Target, a ribosomal-protein-alanine N-acetyltransferase from Lactobacillales: MNHCGTQEIESERLLLRKFEENDAELMYKNWANDTEVTQFLTWPAHESSDETRSLLKNGILSYEDPDTYRWCIVLKETGEPIGSISVVSISTRVESVELGYCIGKEYWNKGFMTETLKEIVFFLFKDIGVNRIEAHVDPRNAGSGKVLEKSGLTYTGLRRQVAINNTGLCDIMTYEIIRQDYSSL

Starting binder, a 126-residue nanobody numbered sequentially rather than by an antibody scheme: QVQLVESGGGLVQPGGSLRLSCAASGFTLSSYSLLFMGWFRQAPGQGLEAVAAIRASNGNTYYADSVKGRFTISRDNSKNTLYLQMNSLRAEDTAVYYCAALFLGKGYTTGLFDYWGQGTLVTVSS

Computed backbone of the complex, before any changes:
């Protein structure tokens, strides 16, 4: 793996960039205050844009690390942040990364997260040189599993009662893709 | 460096009680970036399973169905220590028990914990 940090990526409808402190108000408005968005995540919905701003301010320092991969998803049509995608875990030994993501409810079912995932998967295989990409989904979040399948990841298993999210102790489904399978596409 | 050190395991008879402790260092249990602390266990020949968790920000607790009403997770932020009170112990509670922490890190996860202790063995046997 050749870590190069969070690079700006452009797709047909989206700009993927680093978060900025001034994203706080739109992040709060568009997804971070929404309990439907955060239901299967590990962090509670934000109670104010000041909370969002504090978290962004603290998180921005991590961009100096070359293994930080955290994108703000910006809709080009409006210029607004609509969601986030990140590498949440890295295994250097087997060159594997785990993705986590969320998008505002108003932007569901429009292909935006699938478009995002395809760009991130390409970047991770091509520019970083990872061998394996995985994501974990609460089975009750069927929409997230469908997005992963549309993005080329394959369901490989259920692990029961091994995780926690805003609903409490939960199962996870694992989706993954390896470089060998990606290169065949 | 985040470290978690469990203690309090041992041999106990069915129906007995034990209290596990997890001493945390390298962070405080009141840290803004800490999302959850939890207890997991692994019985011989079985997979890892979650036992209990506590949300750092508000102290809300969560339990596996197999332990509800018998186990209590708690913490003492002034001692930087997580606890698991285990009452009415059964043979099926025999396992290595692990303390774990989940932080608001570089991104989001479905709740797989970031840091783990070495584990402490609990044996429930006549």
């Amino acid at each position: 793996m050749n870590h190069c940090g969070t690079q700006e990526i452009e797709s047909e409808r989206l700009l993927l960039r680093k978060f900025e402190e001034n994203d706080a108000e739109l992040m709060y408005k568009n997804w971070a205050n929404d309990t439907e968005v955060t239901q299967f995540l590990t962090w509670p919905a934000h109670e104010s844009s000041d909370e969002t701003r504090s978290l962004l301010k603290n998180g921005i320092l991590s961009y100096e690390d070359p293994d930080t991969y955290r994108w703000c998803i910006v809709l080009k049509e409006t210029g607004e942040p609509i969601g986030s995608i990140s590498v949440v875990s890295i295994s250097t030994r087997v060159e594997s990364v785990e993705l986590g993501y969320c998008i505002g409810k108003e932007y569901w079912n429009k292909g935006f997260m699938t478009e995002t995932l395809k760009e991130i998967v390409f970047f991770l295989f091509k520019d970083i040189g990872v061998n394996r990409i995985e994501a974990h989904v609460d089975p009750r979040n069927a929409g997230s599993g469908k997005v992963l399948e549309k993005s080329g990841l394959t369901y490989t298993g259920l692990r029961r009662q091994v995780a926690i999210n805003n609903t409490g102790l939960c199962d996870i489904m694992t989706y993954e893709i390896i470089r060998q399978d990606y290169s065949s596409l | 460096q985040v470290q978690l050190v469990e203690s309090g395991g041992g041999l106990v008879q069915p129906g007995g009680s034990l209290r596990l402790s997890c001493a945390a260092s390298g962070f405080t249990l009141s840290s803004y970036s800490l999302l959850f602390m939890g207890w997991f266990r692994q019985a011989p020949g079985q997979g890892l399973e979650a036992v209990a968790a506590i949300r750092a920000s508000n102290g809300n607790t969560y339990y596996a169905d197999s332990v509800k009403g018998r186990f209590t997770i708690s913490r003492d932020n002034s001692k930087n220590t997580l606890y698991l009170q285990m009452n009415s112990l059964r043979a099926e509670d025999t396992a290595v028990y692990y303390c774990a922490a989940l932080f608001l890190g570089k991104g989001y996860t479905t709740g797989l914990f970031d840091y783990w202790g070495q584990g402490t063995l609990v044996t429930v046997s006549s």

The site spanned two target loops, Phe40 to Pro44 and Arg160 to Cys170, and strands bearing Gly100, Cys102, His136 and Ile172. The nanobody met it mainly through CDR3, with support from CDR1, CDR2 and the framework. All structures and binding outcomes here were computed, and none was measured.

The first mutant carried Y108E in CDR3, where the tyrosine had rested against target Trp43, Ser84 and Cys102. The replacement was predicted to stabilize the complex, and this mutant became the template, the design on which further changes were made. Glu108 lay against target Gly100, while binder Lys106 lost a backbone hydrogen bond to target Arg70. The ring may have been too bulky here, though the contacts alone did not explain the gain.

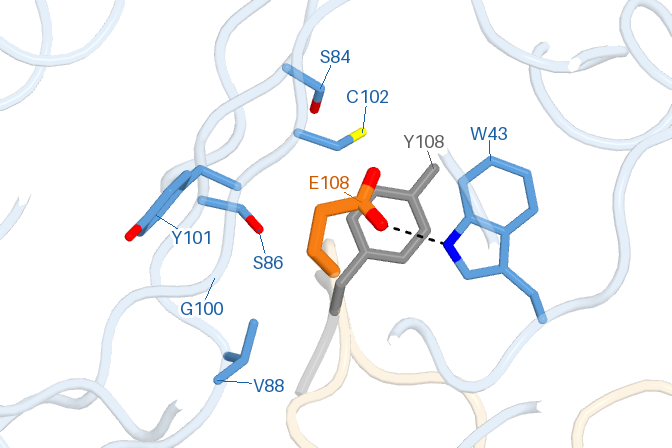
Y108E, with the old side chain in gray, the new one in orange, and target residues including Trp43, Gly100 and Cys102 in blue. Each close-up shows one of several predicted models, with close polar atoms joined by dashes; a bond that most other predictions lack is treated as absent in the text.

Y62L in CDR2 came with G107E in CDR3. Tyr62 had packed against target Ile164 and Gly168, while Gly107 had grazed target Val88. The pair was predicted to destabilize the complex severely, and no reliable binding arrangement emerged. Either the loss of aromatic surface or a side chain at a flexible glycine could have been responsible.

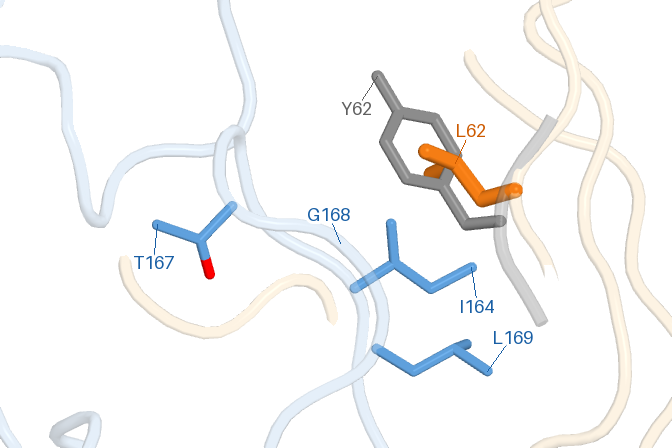
Y62L beside target Ile164, Thr167, Gly168 and Leu169.

K106E reversed the charge of a CDR3 lysine that had no lasting target contact in the template. The prediction was a less stable complex. Glu106 nevertheless formed a salt bridge with target Arg70 and a backbone hydrogen bond with target Ser86, so the new contacts did not account for the loss.

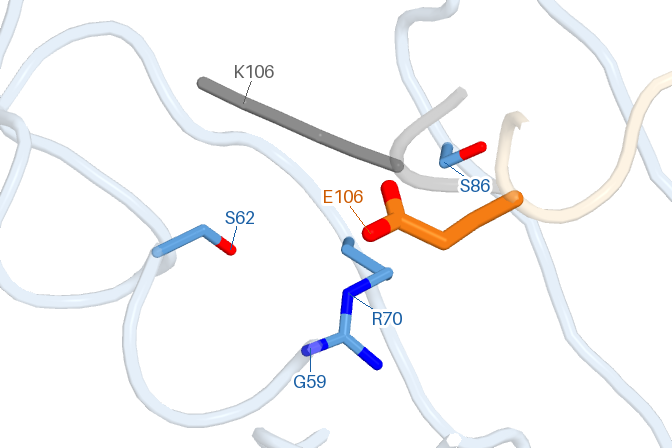
K106E near target Arg70 and Ser86, with the old binder laid onto the new pose.

The next mutant combined F36D in CDR1 with E108M. Phe36 had leaned on target Thr42 and Ile164, and Glu108 on target Gly100. A large destabilization was predicted, and the binder could not be placed with confidence. Burying a carboxylate beside Ile164 was a plausible cost, but the methionine's share could not be separated.

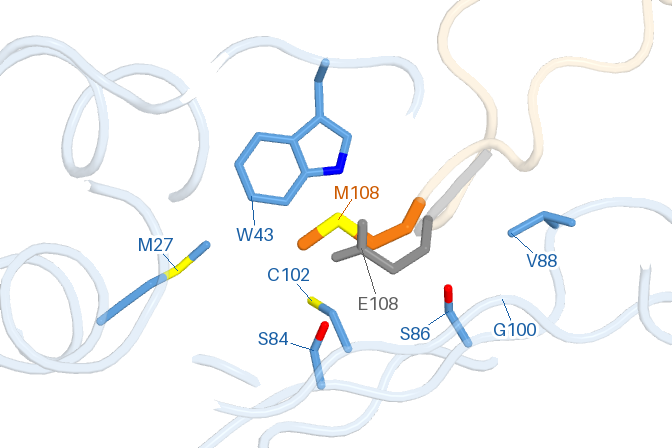
E108M among target Trp43, Ser84, Gly100 and Cys102.

T109S and F113M both trimmed CDR3 side chains. Thr109 had only brushed target Thr42 and Val88, while Phe113 had sat on target Ile164. Together they were predicted to stabilize the complex, and both entered the template. Ser109 settled against Thr42, and Met113 kept the Ile164 contact. Binder Phe40 and Ala53 also reached Ile164 as binder Tyr62 left it, suggesting that a flexible methionine let the surrounding hydrophobic residues repack.

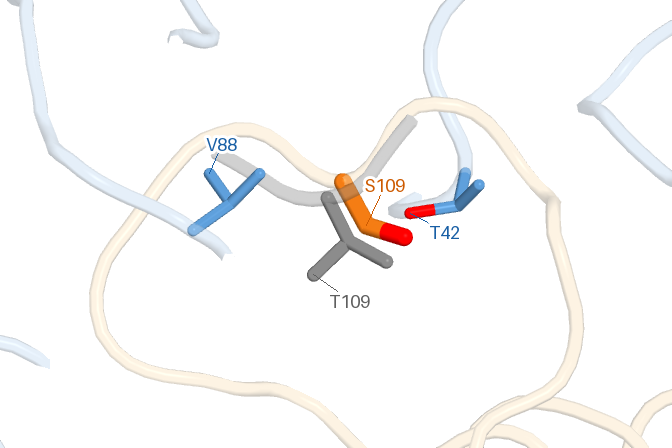
T109S next to target Thr42 and Val88.

L35N put an amide in place of a CDR1 leucine that had packed against target Thr42. It was predicted to destabilize the complex. Asn35 hydrogen-bonded to the Thr42 backbone, but binder Phe36 lost its contact with that threonine. The polar bond apparently did not repay the lost nonpolar packing.

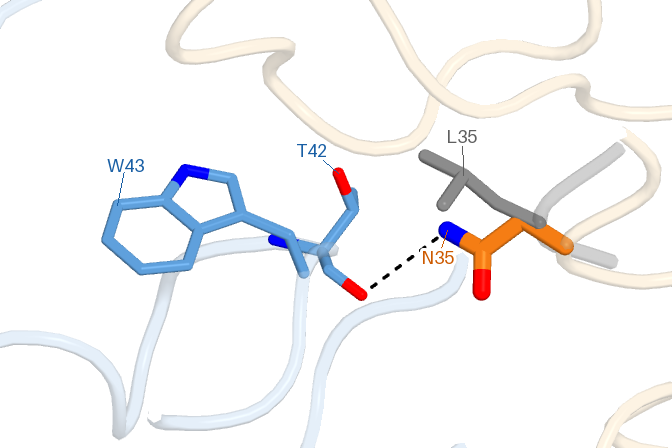
L35N beside target Thr42 and Trp43.

S109L, T110R and M113Q were made together. Ser109 had touched target Thr42, Thr110 had hydrogen-bonded to target Glu98 and rested on His136, and Met113 had covered target Ile164. The complex was predicted to be far less stable, with no dependable pose. Crowding at 109 and 110, or a polar amide against Ile164, might each have contributed.

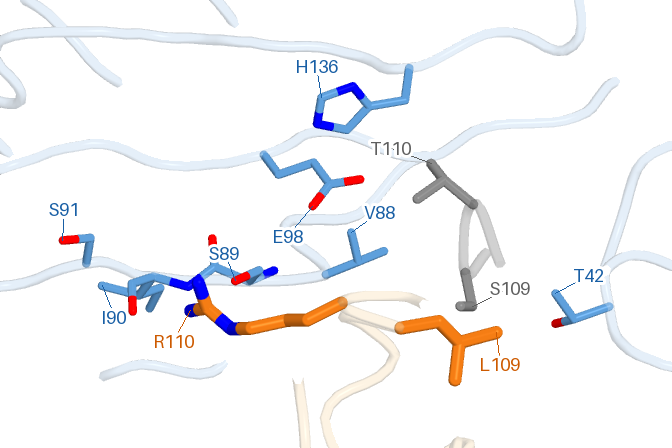
T110R and S109L near target Thr42, Glu98 and His136, with the mutant laid onto the template's pose.

In the mutant with L104D and S109V, the original leucine had skimmed target Leu55 and the serine had lain against target Thr42. These replacements were predicted to destabilize the complex. Asp104 found no steady partner, while Val109 stayed on Thr42. An unpaired charge or the branched valine may have been the cost.

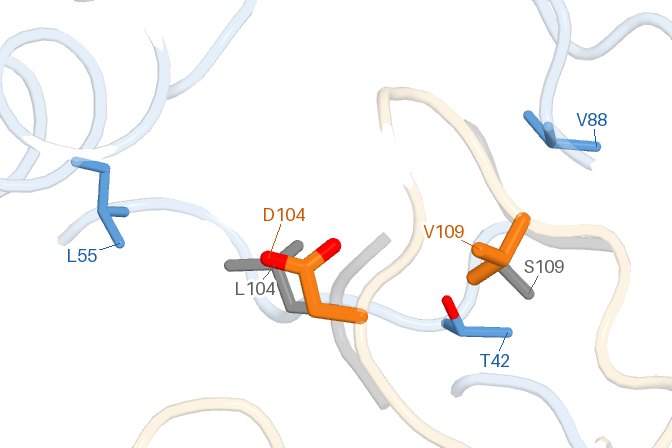
S109V and L104D with target Thr42, Leu55 and Val88.

N60E in CDR2 accompanied G105N and E108P in CDR3. Neither Asn60 nor Gly105 had held a steady target contact. Glu108, in this template, had packed against target Trp43, Gly100, Tyr101 and Cys102, with a hydrogen bond to Trp43 and a backbone one to Ser86. The combination was predicted to stabilize the complex, and all three were carried forward. Pro108 nestled against target Leu41, Gly100, Tyr101 and Cys102, while Glu60 and Asn105 stayed unengaged and binder Thr110 lost its bond to target Glu98. A compact ring that stiffens the loop was a plausible reason, although no mutant isolated the proline.

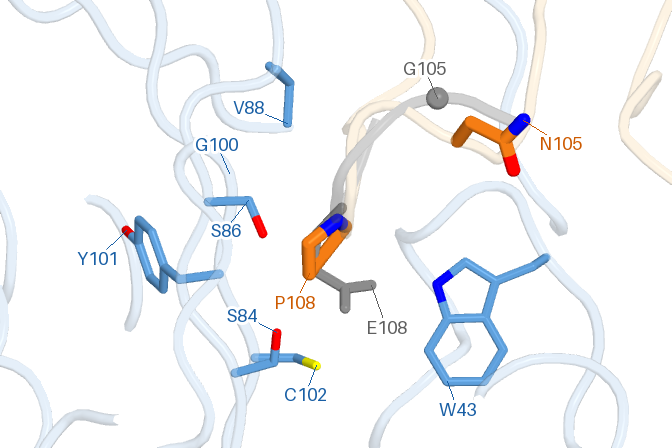
E108P and G105N, with target Trp43, Gly100, Tyr101 and Cys102.

F36R was paired with S109I. Phe36 had by now been in contact with target Thr42, Ile164 and Asn165, and Ser109 had lightly touched target Leu41, Thr42 and Val88. The pair was predicted to destabilize the complex greatly, leaving no trustworthy pose. As with F36D, a charge in a hydrophobic cluster was a likely cause, again confounded by a second replacement.

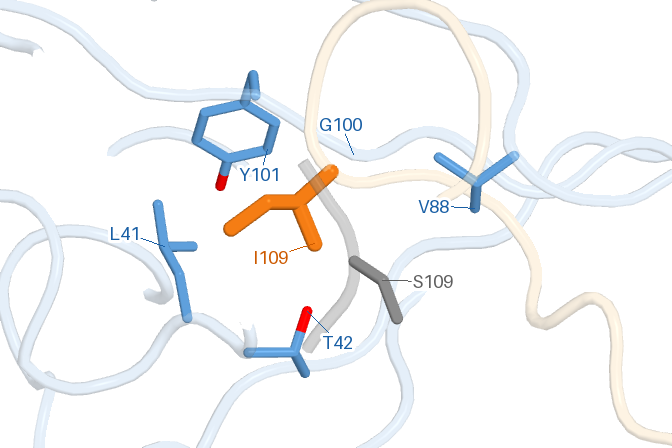
S109I near target Leu41, Thr42 and Val88, with the mutant laid onto the template's pose.

S109T and M113F restored two starting residues, replacing the serine at the edge of target Leu41, Thr42 and Val88 and the methionine on target Ile164. Predicted stability fell. Thr109 made only glancing contact, and Phe113 sat on Ile164. Binder Tyr62 returned to Ile164 as binder Phe40 left it, and binder Phe36 lost target Thr42 and Asn165. This partial reversal supported the idea that the slimmer pair helped its neighbors pack.

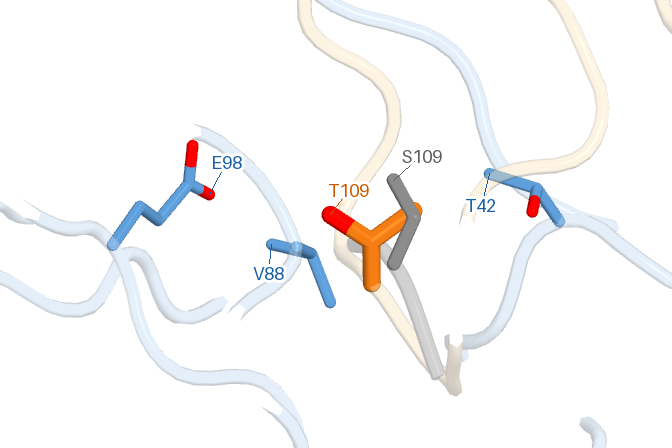
S109T with target Thr42, Val88 and Glu98.

K106P and P108T moved the proline along CDR3. Lys106 had grazed target Ser86 and Val87, while Pro108 had fitted against target Leu41 and Gly100 to Cys102. The move was predicted to destabilize the complex. Pro106 reached target Leu55 and Arg70, and binder Thr110 regained its bond to target Glu98, but Thr108 only skimmed its surroundings. Looser packing at 108 may have outweighed those additions.

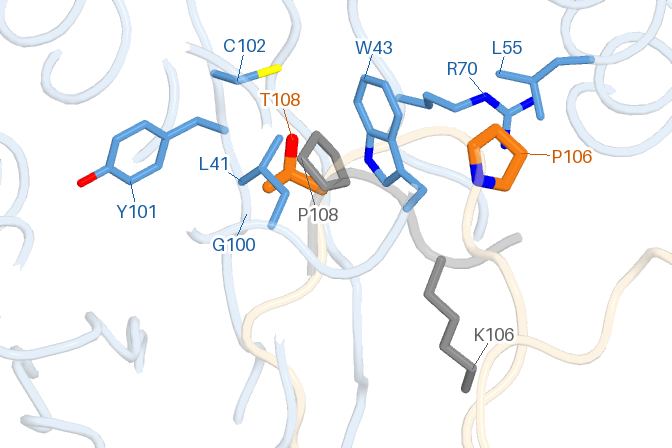
P108T and K106P among target Leu41, Leu55, Arg70 and Gly100.

T110S and L112Y altered two CDR3 residues that had shared target His136, with the leucine also touching target Val162 and Ile172. A less stable complex was predicted. Yet Ser110 hydrogen-bonded to target Glu98 and His136, and Tyr112 kept the leucine's partners while adding a hydrogen bond to target Arg159. The contacts left this result unexplained.

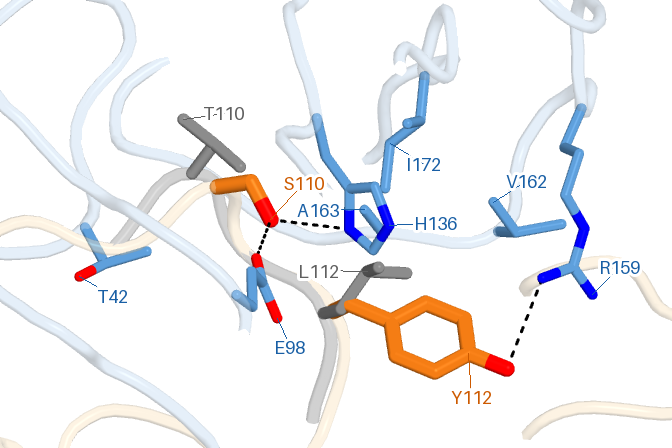
T110S and L112Y near target Glu98, His136, Arg159 and Ile172.

Another CDR3 mutant carried L102M, G111F and L112Q. Leu102 had rested on target Thr42, Gly111 had hydrogen-bonded backbone to backbone with target Ile164, and Leu112 had lain among target His136, Val162 and Ile172. The set was predicted to destabilize the complex sharply. Met102 kept Thr42, but Phe111 lost the backbone bond and pressed against His136, Ile172 and nearby residues, while Gln112 turned to hydrogen-bond with target Ser89 and Glu98. The ring seemed to have taken the leucine's place and pushed the loop out of register.

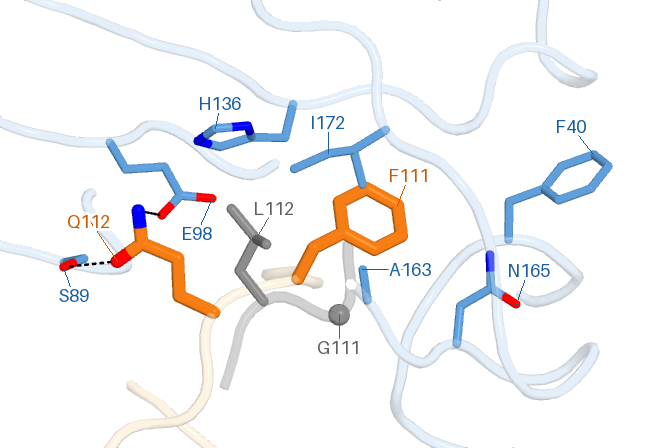
G111F and L112Q with target Ser89, Glu98, His136 and Ile172.

K106R kept the positive charge of the lysine that had brushed target Ser86 and Val87. Predicted stability was essentially unchanged, and the template kept lysine. Arg106 formed salt bridges with target Asp65 and Asp67, plus hydrogen bonds to Asp67, Thr68 and Ser86. These may only have repaid the cost of ordering a long side chain and stripping its water.

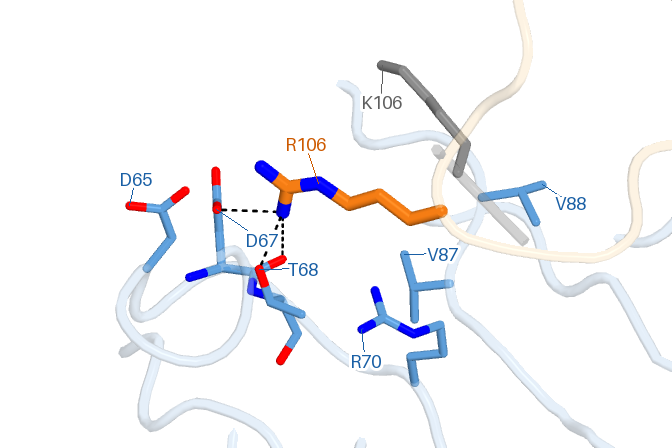
K106R beside target Asp65, Asp67 and Thr68.

K106D and L112Y replaced the same lightly engaged lysine and the leucine on target His136, Val162 and Ile172. They were predicted to destabilize the complex strongly. Asp106 made a salt bridge with target Arg70 and a hydrogen bond to target Ser62, and Tyr112 again bonded to target Arg159, but binder Phe40 lost target Val162. An acid at 106 and tyrosine at 112 had each appeared in poorer mutants, so their costs may have added up.

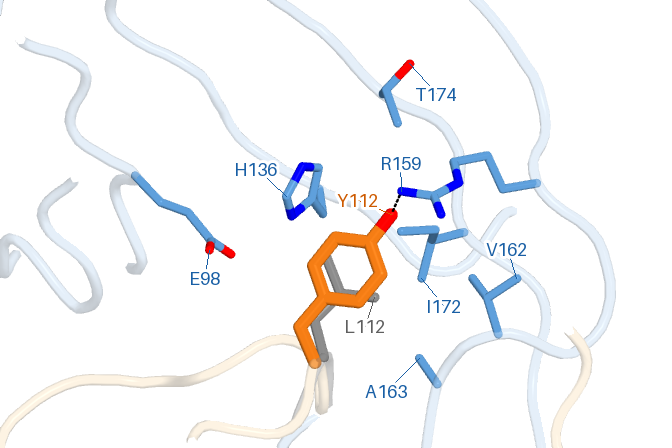
L112Y among target His136, Arg159, Val162 and Ile172.

K106V and S109N changed two residues with only marginal contacts, the lysine to target Ser86 and Val87 and the serine to target Leu41, Thr42 and Val88. The predicted loss of stability was large. Val106 lay against target Arg70 and Asn109 hydrogen-bonded to Thr42, while binder Phe36 lost target Asn165. These modest shifts did not explain so large a drop, though space at 109 may have been tight.

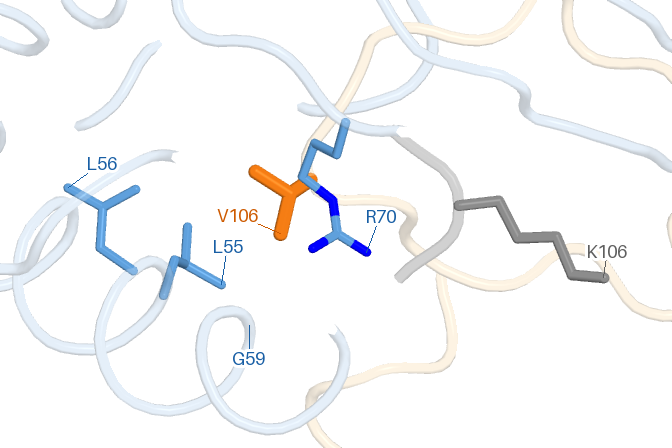
K106V near target Leu55 and Arg70, with the old binder laid onto the new pose.

S109E and L112I replaced the serine beside target Leu41, Thr42 and Val88 and the leucine spanning target His136, Val162 and Ile172. They were predicted to destabilize the complex by a wide margin. Glu109 merely grazed target Phe40, Leu41 and Thr42, and Ile112 no longer reached Val162. An uncompensated charge and a change in branching were both plausible causes.

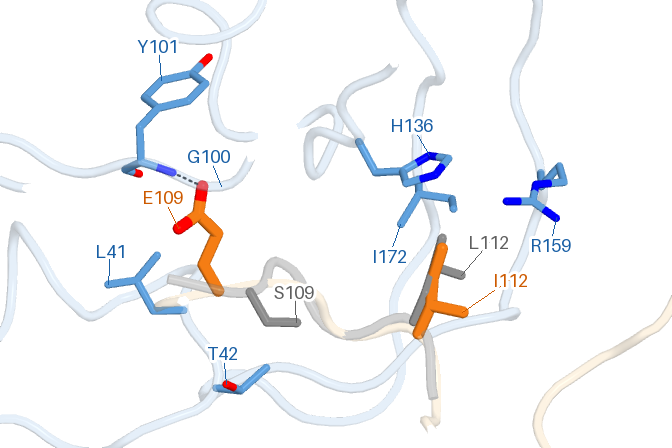
L112I and S109E with target Leu41, Thr42, His136 and Ile172.

The best design carried N60E, G105N, Y108P, T109S and F113M. It was predicted to form a far more stable complex than the starting nanobody, with a confidently modelled interface.

Its sequence: QVQLVESGGGLVQPGGSLRLSCAASGFTLSSYSLLFMGWFRQAPGQGLEAVAAIRASNGETYYADSVKGRFTISRDNSKNTLYLQMNSLRAEDTAVYYCAALFLNKGPSTGLMDYWGQGTLVTVSS

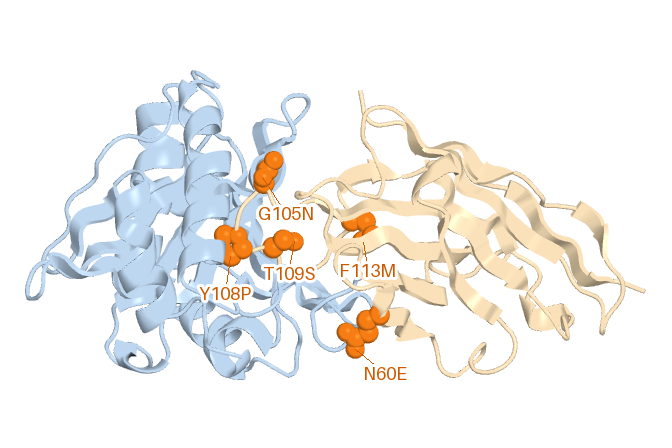
The whole final complex, with the target in pale blue, the binder in pale orange, and side chains that differ from the start as orange spheres.

Overall, the predictions favored close nonpolar packing. Target Ile164 was enclosed by binder Phe36, Phe40, Ala53 and Met113, and its loop was held by backbone hydrogen bonds from binder Gly111 and Ala50, with binder Tyr62 alongside. Leucine was preferred at binder position 35, against target Thr42, and at 112, across target His136, Val162 and Ile172. The CDR3 stretch from 108 to 111 did best with compact residues: proline against target Gly100 to Cys102, followed by serine, threonine and glycine. Binder position 106 accepted lysine or arginine.

The predictions disfavored a charge at binder position 36, an acid at 106, anything larger than serine at 109, bulk at 111, and each tested replacement of Leu112, although most of that evidence came from combined replacements. Added hydrogen bonds and salt bridges were a poor guide to predicted stability, particularly when existing packing was lost to make them.